The site on the YtzH-like protein from Salipaludibacillus posed a mixed chemical problem. Its helices placed leucines and isoleucines beside glutamines and acidic side chains, so a binder had to cover greasy surface without stranding polar groups away from water. The binder here was a nanobody of 115 residues. All structures and binding effects described below were computed, and however plausible they seem, none was measured.

Target sequence: MSIDYHHQLELLNDILENQLDEHYGSHDEFHQLQSLIQSLTQNPDVPLELKQTLAAIEQYAYQHDQEGQHAISPSPELSQWIQAVQSTNQQLK

Starting nanobody: QLQLVESGGGLVQAGGSMRLSCAASRNIEDLDLGWHRQAPGKQRELVAKIHLRRIYYADSVKGRFTISRDNTKNTVYLQMNSLKVEDTAVYYCAAIDHVELEEYWGQGTQVTVSS

Predicted complex (target, then binder):
Amino acid sequence: MSIDYHHQLELLNDILENQLDEHYGSHDEFHQLQSLIQSLTQNPDVPLELKQTLAAIEQYAYQHDQEGQHAISPSPELSQWIQAVQSTNQQLK
Amino acid sequence: QLQLVESGGGLVQAGGSMRLSCAASRNIEDLDLGWHRQAPGKQRELVAKIHLRRIYYADSVKGRFTISRDNTKNTVYLQMNSLKVEDTAVYYCAAIDHVELEEYWGQGTQVTVSS
């Protein structure tokens, strides 16, 4: 298995896309998002311009997890975060 | 660190059923958990995998095997039904921690299906 942050970004996008598609997020998913972002933020190879988007996603995951709100409403922010992470991850390859 | 210990293997007649268990030494909630198997002279292959709300099965076991987990017991299971001689292998529990980028393996448990 390739051990670098690109895999973590792909997984993060997978989780967000599923939440958007299903209008639902589980505790396990919000917890995984927070843990992935904590790891990505500590990794010096992750571009600085991406870390602002990651912080926004972390706040989203934390609030939904803290409030027990599993229903996910479509939002432009969620779509924008997914696109930003995908574009940056592709650009780095 | 994570320790994985498999149990439940043994000898079973073709057409029979068996349940494997894999006990983890810590919480498994966020882990990508799977069962792999290795038959004599063959490469190890992924049999089933569970992560978050997603489950995968190899084509050779779909409809016969079921992966599940009990987070309160830190245990992942493989229910094997309609067993075939071709299912004879050493079965390994594996976990991927996507946060630490670490992979963990159990010691394996032998499953032997007799005709």
């Amino acid at each position: 298995m390739s051990i670098d942050y690109h895999h973590q970004l792909e997984l993060l996008n997978d989780i967000l896309e599923n939440q958007l598609d299903e209008h639902y997020g589980s505790h396990d998913e919000f917890h995984q998002l927070q843990s992935l972002i904590q790891s990505l933020t500590q990794n010096p190879d992750v571009p600085l311009e991406l870390k602002q988007t990651l912080a926004a996603i972390e706040q989203y995951a934390y609030q939904h997890d803290q409030e027990g709100q599993h229903a996910i409403s479509p939002s432009p922010e969620l779509s924008q975060w997914i696109q930003a992470v995908q574009s940056t991850n592709q650009q780095l390859k | 660190q994570l320790q994985l210990v498999e149990s439940g293997g043994g000898l079973v007649q073709a057409g029979g059923s068996m349940r494997l268990s894999c006990a983890a030494s810590r919480n498994i909630e966020d882990l990508d958990l799977g069962w792999h198997r290795q038959a004599p002279g063959k490469q190890r292959e992924l049999v089933a995998k569970i992560h978050l709300r997603r489950i995968y099965y190899a084509d050779s076991v779909k409809g016969r095997f079921t992966i599940s987990r009990d987070n309160t017991k830190n245990t992942v299971y493989l229910q094997m039904n309609s067993l075939k001689v071709e299912d004879t292998a050493v079965y390994y529990c594996a976990a991927i921690d996507h946060v630490e980028l670490e992979e963990y393996w159990g010691q394996g448990t032998q499953v032997t299906v007799s005709s």

Numbering ran sequentially along each chain, with no antibody scheme applied. Each trial mutated the best design so far, called the template, and was compared with it.

In trial 1, carrying D to N at position 32, the binder formed a predicted interaction far weaker than the template's. This CDR1 aspartate had no steady contact with the target, yet exchanging its charge for a neutral amide left the nanobody without a reliable placement. The contacts did not explain the loss, and the starting design remained the template.

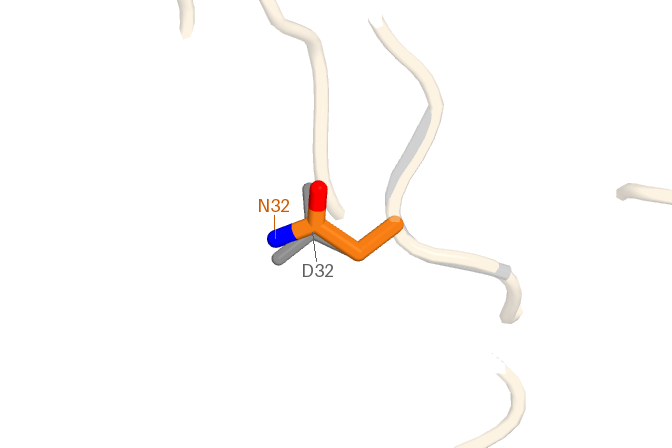
D to N at binder position 32 is laid onto the template's pose, with the old side chain gray and the new one orange; target residues, blue in close-ups, are too distant to appear. Each close-up shows one of several predicted models, with close polar atoms joined by dashes; the description keeps to bonds found in a majority of the models.

With L to Y at position 101, the binder of trial 2 was predicted to rank far below the template. The CDR3 leucine had rested against target I3, D4 and Q8, near the start of that chain. The variant could not be docked convincingly, perhaps because a long, rigid ring fitted poorly where a branched aliphatic group had sat.

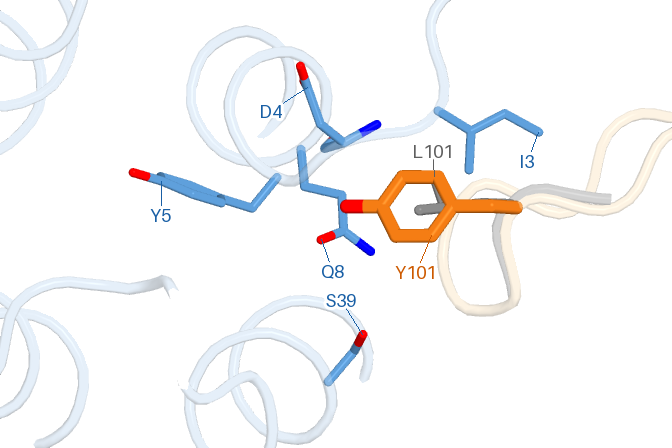
L to Y at binder position 101 is overlaid on the template's pose beside target I3, D4, Y5, Q8 and S39.

In trial 3, introducing E to Y at position 29 and R to K at position 53 sharply decreased predicted affinity. Binder E29, in CDR1, had hydrogen-bonded to target H27 while lying against the like-charged target D28. Binder R53, in CDR2, had formed salt bridges with target E22 and E29 and leaned on target Y24. No dependable arrangement replaced these contacts, and either mutation could have been responsible.

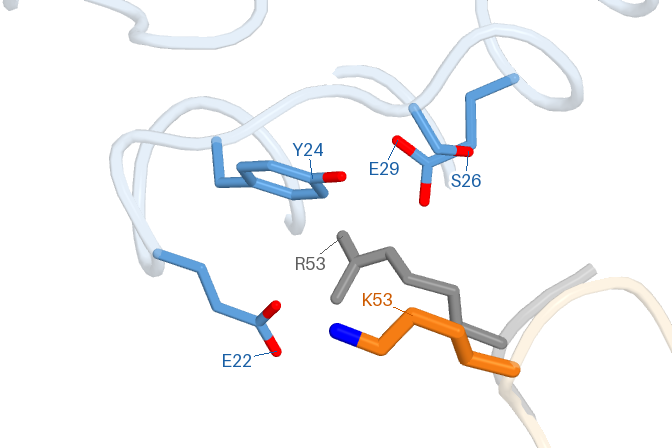
R to K at binder position 53 is overlaid on the template's pose near target E22, Y24, S26 and E29.

Carrying L to K at position 52 and R to K at position 54, the binder of trial 4 made a much weaker modelled interaction than the template. In CDR2, L52 had nestled among target I15, D28, E29 and Q32, whereas R54 only grazed target D14 and N18. The variant's placement was uncertain. Burying a charge in place of leucine may have been costly even with acids nearby, although the mutations were not separated.

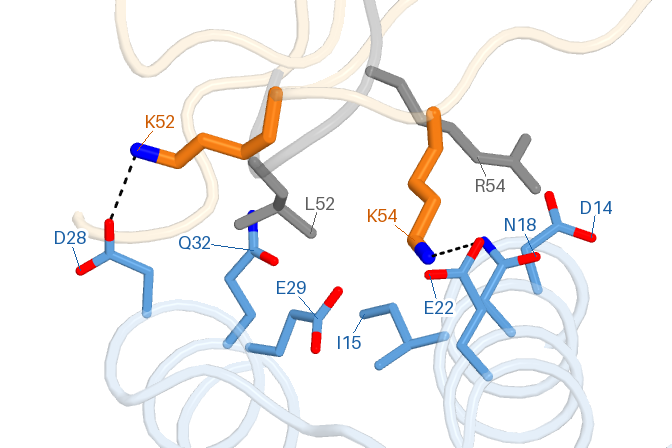
L to K at binder position 52 and R to K at position 54 appear with target D14, I15, N18, E22, D28, E29 and Q32.

With V to T at position 99, in trial 5, the binder was expected to rank far below the template. This CDR3 valine had touched target S35 and L36 and made a backbone hydrogen bond with target Q8. Threonine has nearly the same shape but trades a methyl for a hydroxyl, so the loss of a well-defined complex suggested that nonpolar character mattered here.

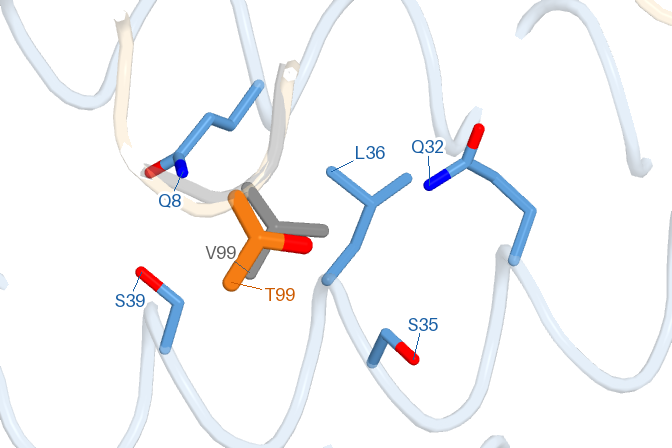
V to T at binder position 99 is overlaid on the template's pose among target Q8, Q32, S35, L36 and S39.

Introducing D to Y at position 30 in trial 6 decreased the binder's computed affinity. The CDR1 aspartate had lain against target Q32, and no trustworthy contacts could be assigned to the tyrosine. The ring may have been too bulky for that spot.

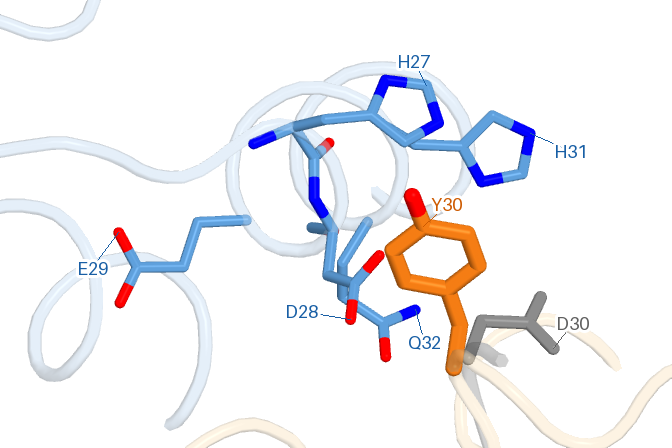
D to Y at binder position 30 is overlaid on the template's pose beside target H27, D28, E29, H31 and Q32.

In trial 7, carrying I to M at position 96, the binder had a far weaker predicted interaction than the template. The CDR3 isoleucine had merely brushed target M1, too little contact to explain why the variant found no clear position. One possibility was that its stiff, beta-branched side chain supported the loop in a way that flexible methionine could not.

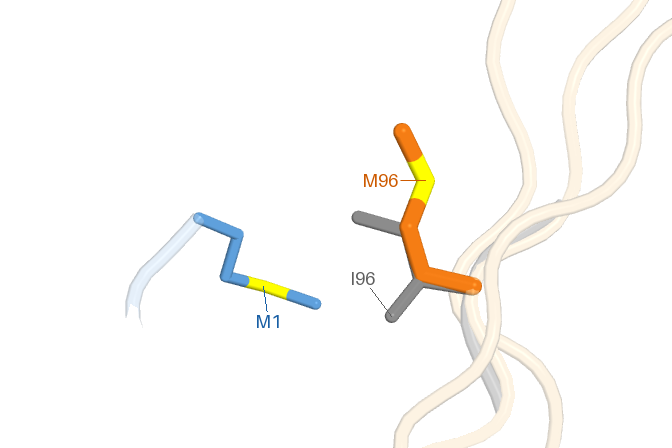
I to M at binder position 96 is overlaid on the template's pose near target M1.

With R to S at position 53 and I to L at position 96, the binder of trial 8 fell far below the template in predicted binding, and its pose was unresolved. Serine had neither the reach nor the charge to replace arginine's salt bridges with target E22 and E29. Leucine kept the size of binder I96 but moved its branch point, and may also have contributed.

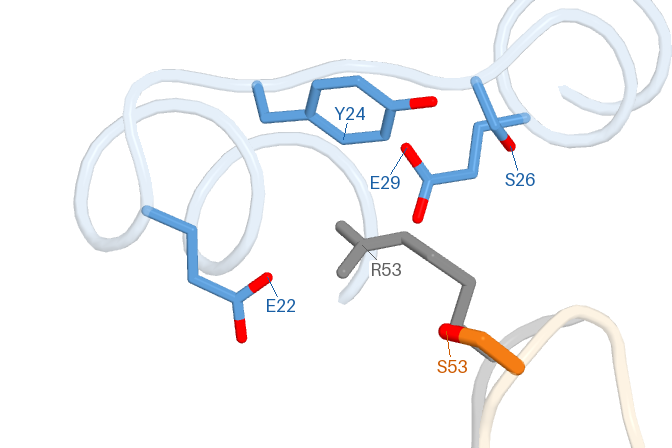
R to S at binder position 53 is overlaid on the template's pose with target E22, Y24, S26 and E29.

In trial 9, introducing I to F at position 96 and V to Y at position 99 greatly reduced predicted affinity. Aromatic rings replaced branched CDR3 side chains, one near target M1 and the other against target S35 and L36. No convincing complex emerged. Crowding was a plausible cause, though it could not be pinned on either ring.

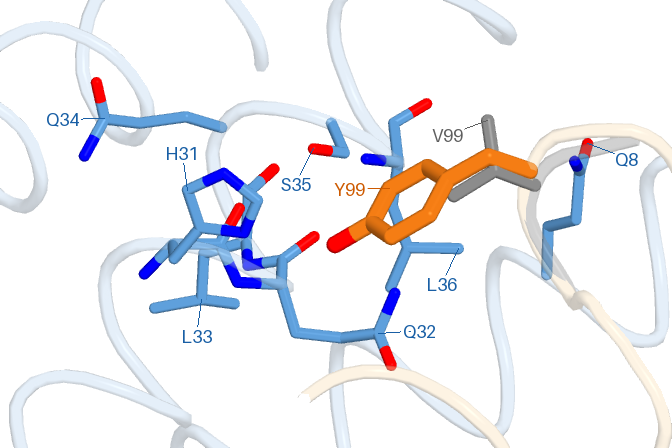
V to Y at binder position 99 is overlaid on the template's pose beside target Q8 and H31 through L36.

Carrying only R to K at position 53, the binder of trial 10 formed a far weaker computed interaction than the template and could not be reliably placed. This mutation alone was therefore enough to produce a loss like that of trial 3. Lysine kept the positive charge, but arginine's broad, flat guanidinium was probably better at spanning target E22 and E29 while lying against target Y24.

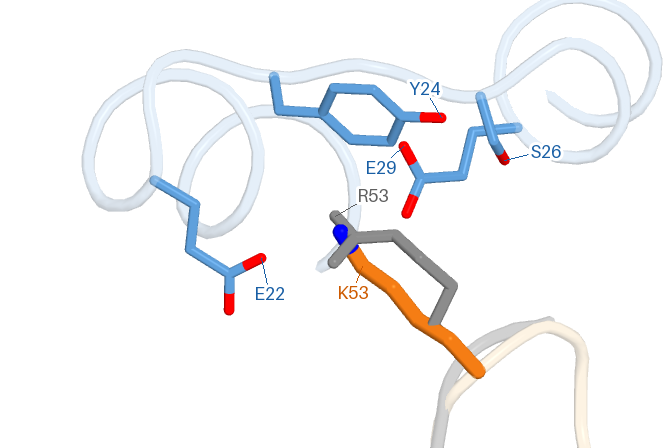
R to K at binder position 53 is overlaid on the template's pose among target E22, Y24, S26 and E29.

With H to Y at position 51 and L to Y at position 52, in trial 11, the binder was predicted to rank far below the template. Binder H51 had contacted target L11 and hydrogen-bonded to target Q32, while its neighbour L52 lay against target I15, D28, E29 and Q32. Adjacent tyrosines may have overfilled this part of the interface, but the resulting pose was too uncertain to tell.

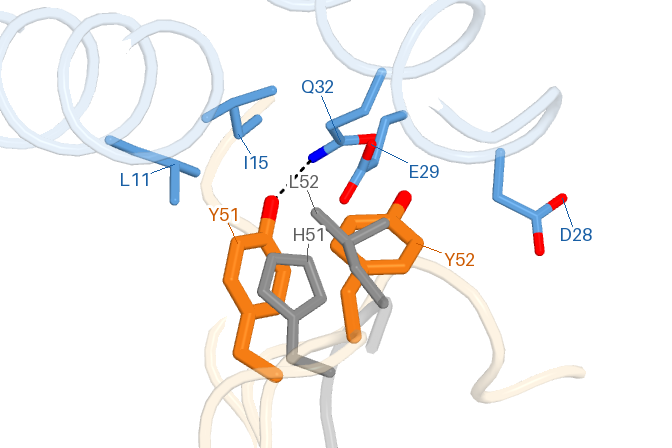
H to Y at binder position 51 and L to Y at position 52 appear with target L11, I15, D28, E29 and Q32.

Introducing H to Q at position 51 in trial 12 lowered the binder's predicted affinity. Glutamine can also donate and accept hydrogen bonds, yet the variant settled into no dependable pose. Histidine's compact ring may have been what let it both cover target L11 and bond to target Q32.

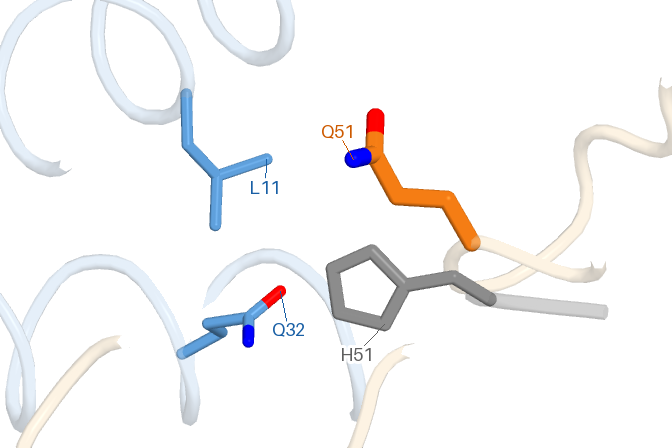
H to Q at binder position 51 appears beside target L11 and Q32.

In trial 13, carrying I to W at position 96, the binder made a much weaker modelled interaction than the template, with no clear docking. The faint original contact with target M1 again offered little explanation. Every replacement of this isoleucine, alone or paired, had fared badly, which was consistent with a role in shaping CDR3.

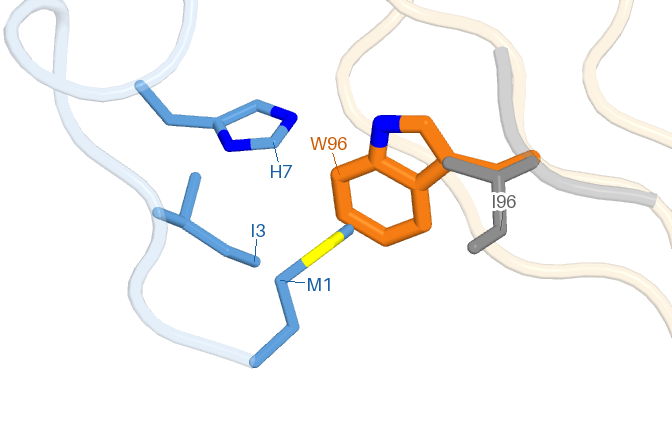
I to W at binder position 96 is overlaid on the template's pose near target M1, I3 and H7.

With E to N at position 29 and L to W at position 52, the binder of trial 14 was expected to rank far below the template. Asparagine removed a negative charge beside target D28 but may have given up the hydrogen bond to target H27. Tryptophan needed much more room than leucine had occupied near target I15 and Q32. The new contacts were unresolved, and neither effect was isolated.

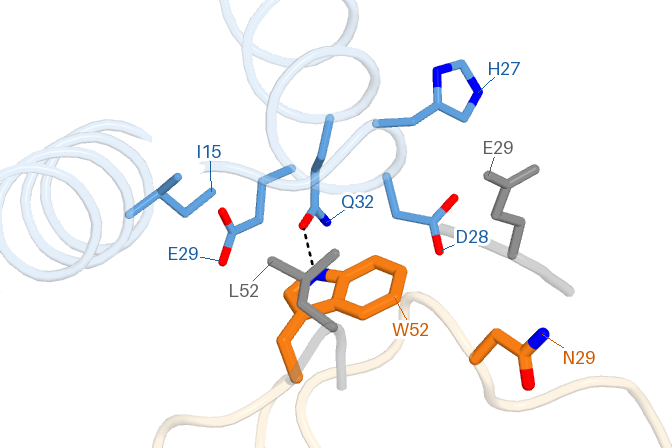
E to N at binder position 29 and L to W at position 52 appear with target I15, H27, D28, E29 and Q32.

In trial 15, introducing V to A at position 99 steeply decreased computed affinity and left the binder's placement in doubt. Alanine could in principle keep the backbone hydrogen bond with target Q8, but offered less surface to target S35 and L36. Together with the threonine result, this suggested that both valine's bulk and its nonpolar character mattered on this template.

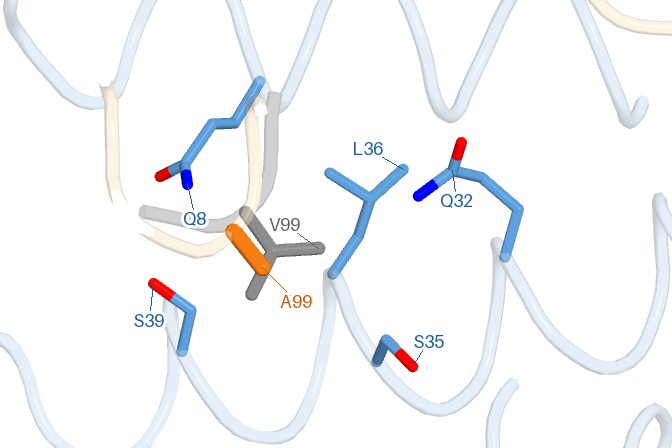
V to A at binder position 99 is overlaid on the template's pose among target Q8, Q32, S35, L36 and S39.

Carrying E to K at position 29 and H to Y at position 98, the binder of trial 16 formed a predicted interaction far stronger than the template's. Binder K29 still lay against target D28, but a salt bridge replaced the pairing of like charges, while the hydrogen bond to target H27 disappeared. In CDR3, Y98 gave up histidine's hydrogen bond to target H7, kept the packing against target H7 and L11 and the backbone bond with target Q8, and also reached target I3.

Elsewhere, binder I96 gained contact with target I3, binder V99 lost contact with target L36, and framework R69 lost its salt bridge to target D28. Better charge matching and wider nonpolar coverage were both reasonable explanations, but neither mutation was tested alone. Both were carried forward in the new template.

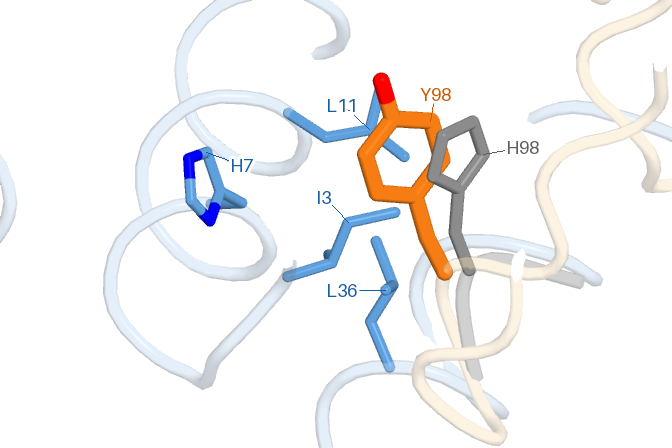
H to Y at binder position 98 appears with target I3, H7, L11 and L36.

With D to N at position 32, the binder of trial 17 was predicted to rank above this new template. Where aspartate had made no steady contact, asparagine lightly touched target L11, and the pose shifted. Binder K49 gained a salt bridge with target D14, binder D30 gained a backbone hydrogen bond with target Q32, and binder H51 moved from target L11 to I15. Binder L52 lost its packing against target I15, as did binder K29 against target D28.

Removing a negative charge may have let the nanobody settle differently on this acidic surface. The same mutation had done badly in trial 1, so its value evidently depended on one or both of the mutations from trial 16. N32 joined K29 and Y98 in the template.

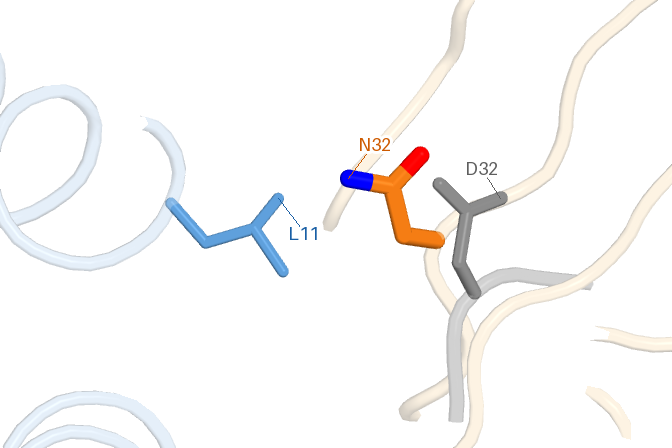
D to N at binder position 32 appears beside target L11.

In trial 18, introducing H to F at position 51 greatly decreased predicted affinity, and the template was retained. The histidine had been resting on target I15 and hydrogen-bonding to target Q32. Phenylalanine kept a ring but could not make that bond, and the variant had no reliable pose. Alongside the glutamine and tyrosine variants, this suggested a need for a ring that was both small and polar.

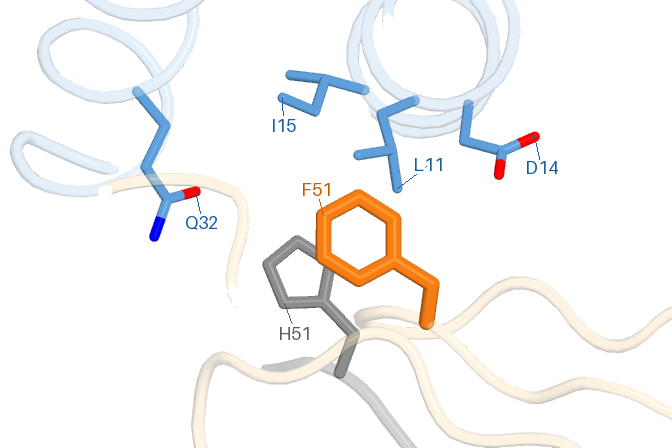
H to F at binder position 51 appears with target L11, D14, I15 and Q32.

The best design overall was that of trial 17, combining E to K at position 29, D to N at position 32 and H to Y at position 98. Its predicted binding ranked far above that of the starting nanobody.

Final sequence: QLQLVESGGGLVQAGGSMRLSCAASRNIKDLNLGWHRQAPGKQRELVAKIHLRRIYYADSVKGRFTISRDNTKNTVYLQMNSLKVEDTAVYYCAAIDYVELEEYWGQGTQVTVSS

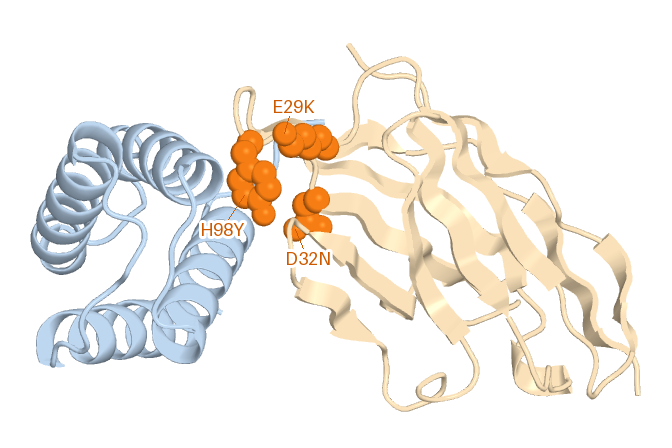
The whole final complex is shown with the target pale blue, the binder pale orange and the side chains that differ from the start as orange spheres.

The final modelled interface was only moderately confident, and it differed in places from the trial comparisons. Binder R54 now formed salt bridges with target D21 and E22 and hydrogen-bonded to target N18, while binder K29, R53 and V99 were not among the contacts. Binder Y98 lay against target L11, Q32 and L36, binder I96 against target L11, and binder L101 against target I3 and L36. Binder residues 101 to 103 also hydrogen-bonded along the backbone of target M1 to I3. Individual pairings therefore deserved less trust than the broad chemical pattern.

For this target, the predictions favored a nonpolar centre flanked by positive charge. In the binder's CDR3, that meant branched aliphatic side chains at 96, 99 and 101, with tyrosine at 98. In CDR2, it meant a small, hydrogen-bonding histidine at 51, leucine at 52, and K49, R53 and R54 available to the target's acids. In CDR1, they favored lysine at 29, tested only together with Y98, and a neutral amide at 32 once that pair was present. They disfavored large rings at 30, 51, 96 and 101, a smaller or more polar residue at 99, and lysine as a stand-in for arginine at 53. On the less direct evidence of paired mutations, they also argued against added charge or bulk at 52.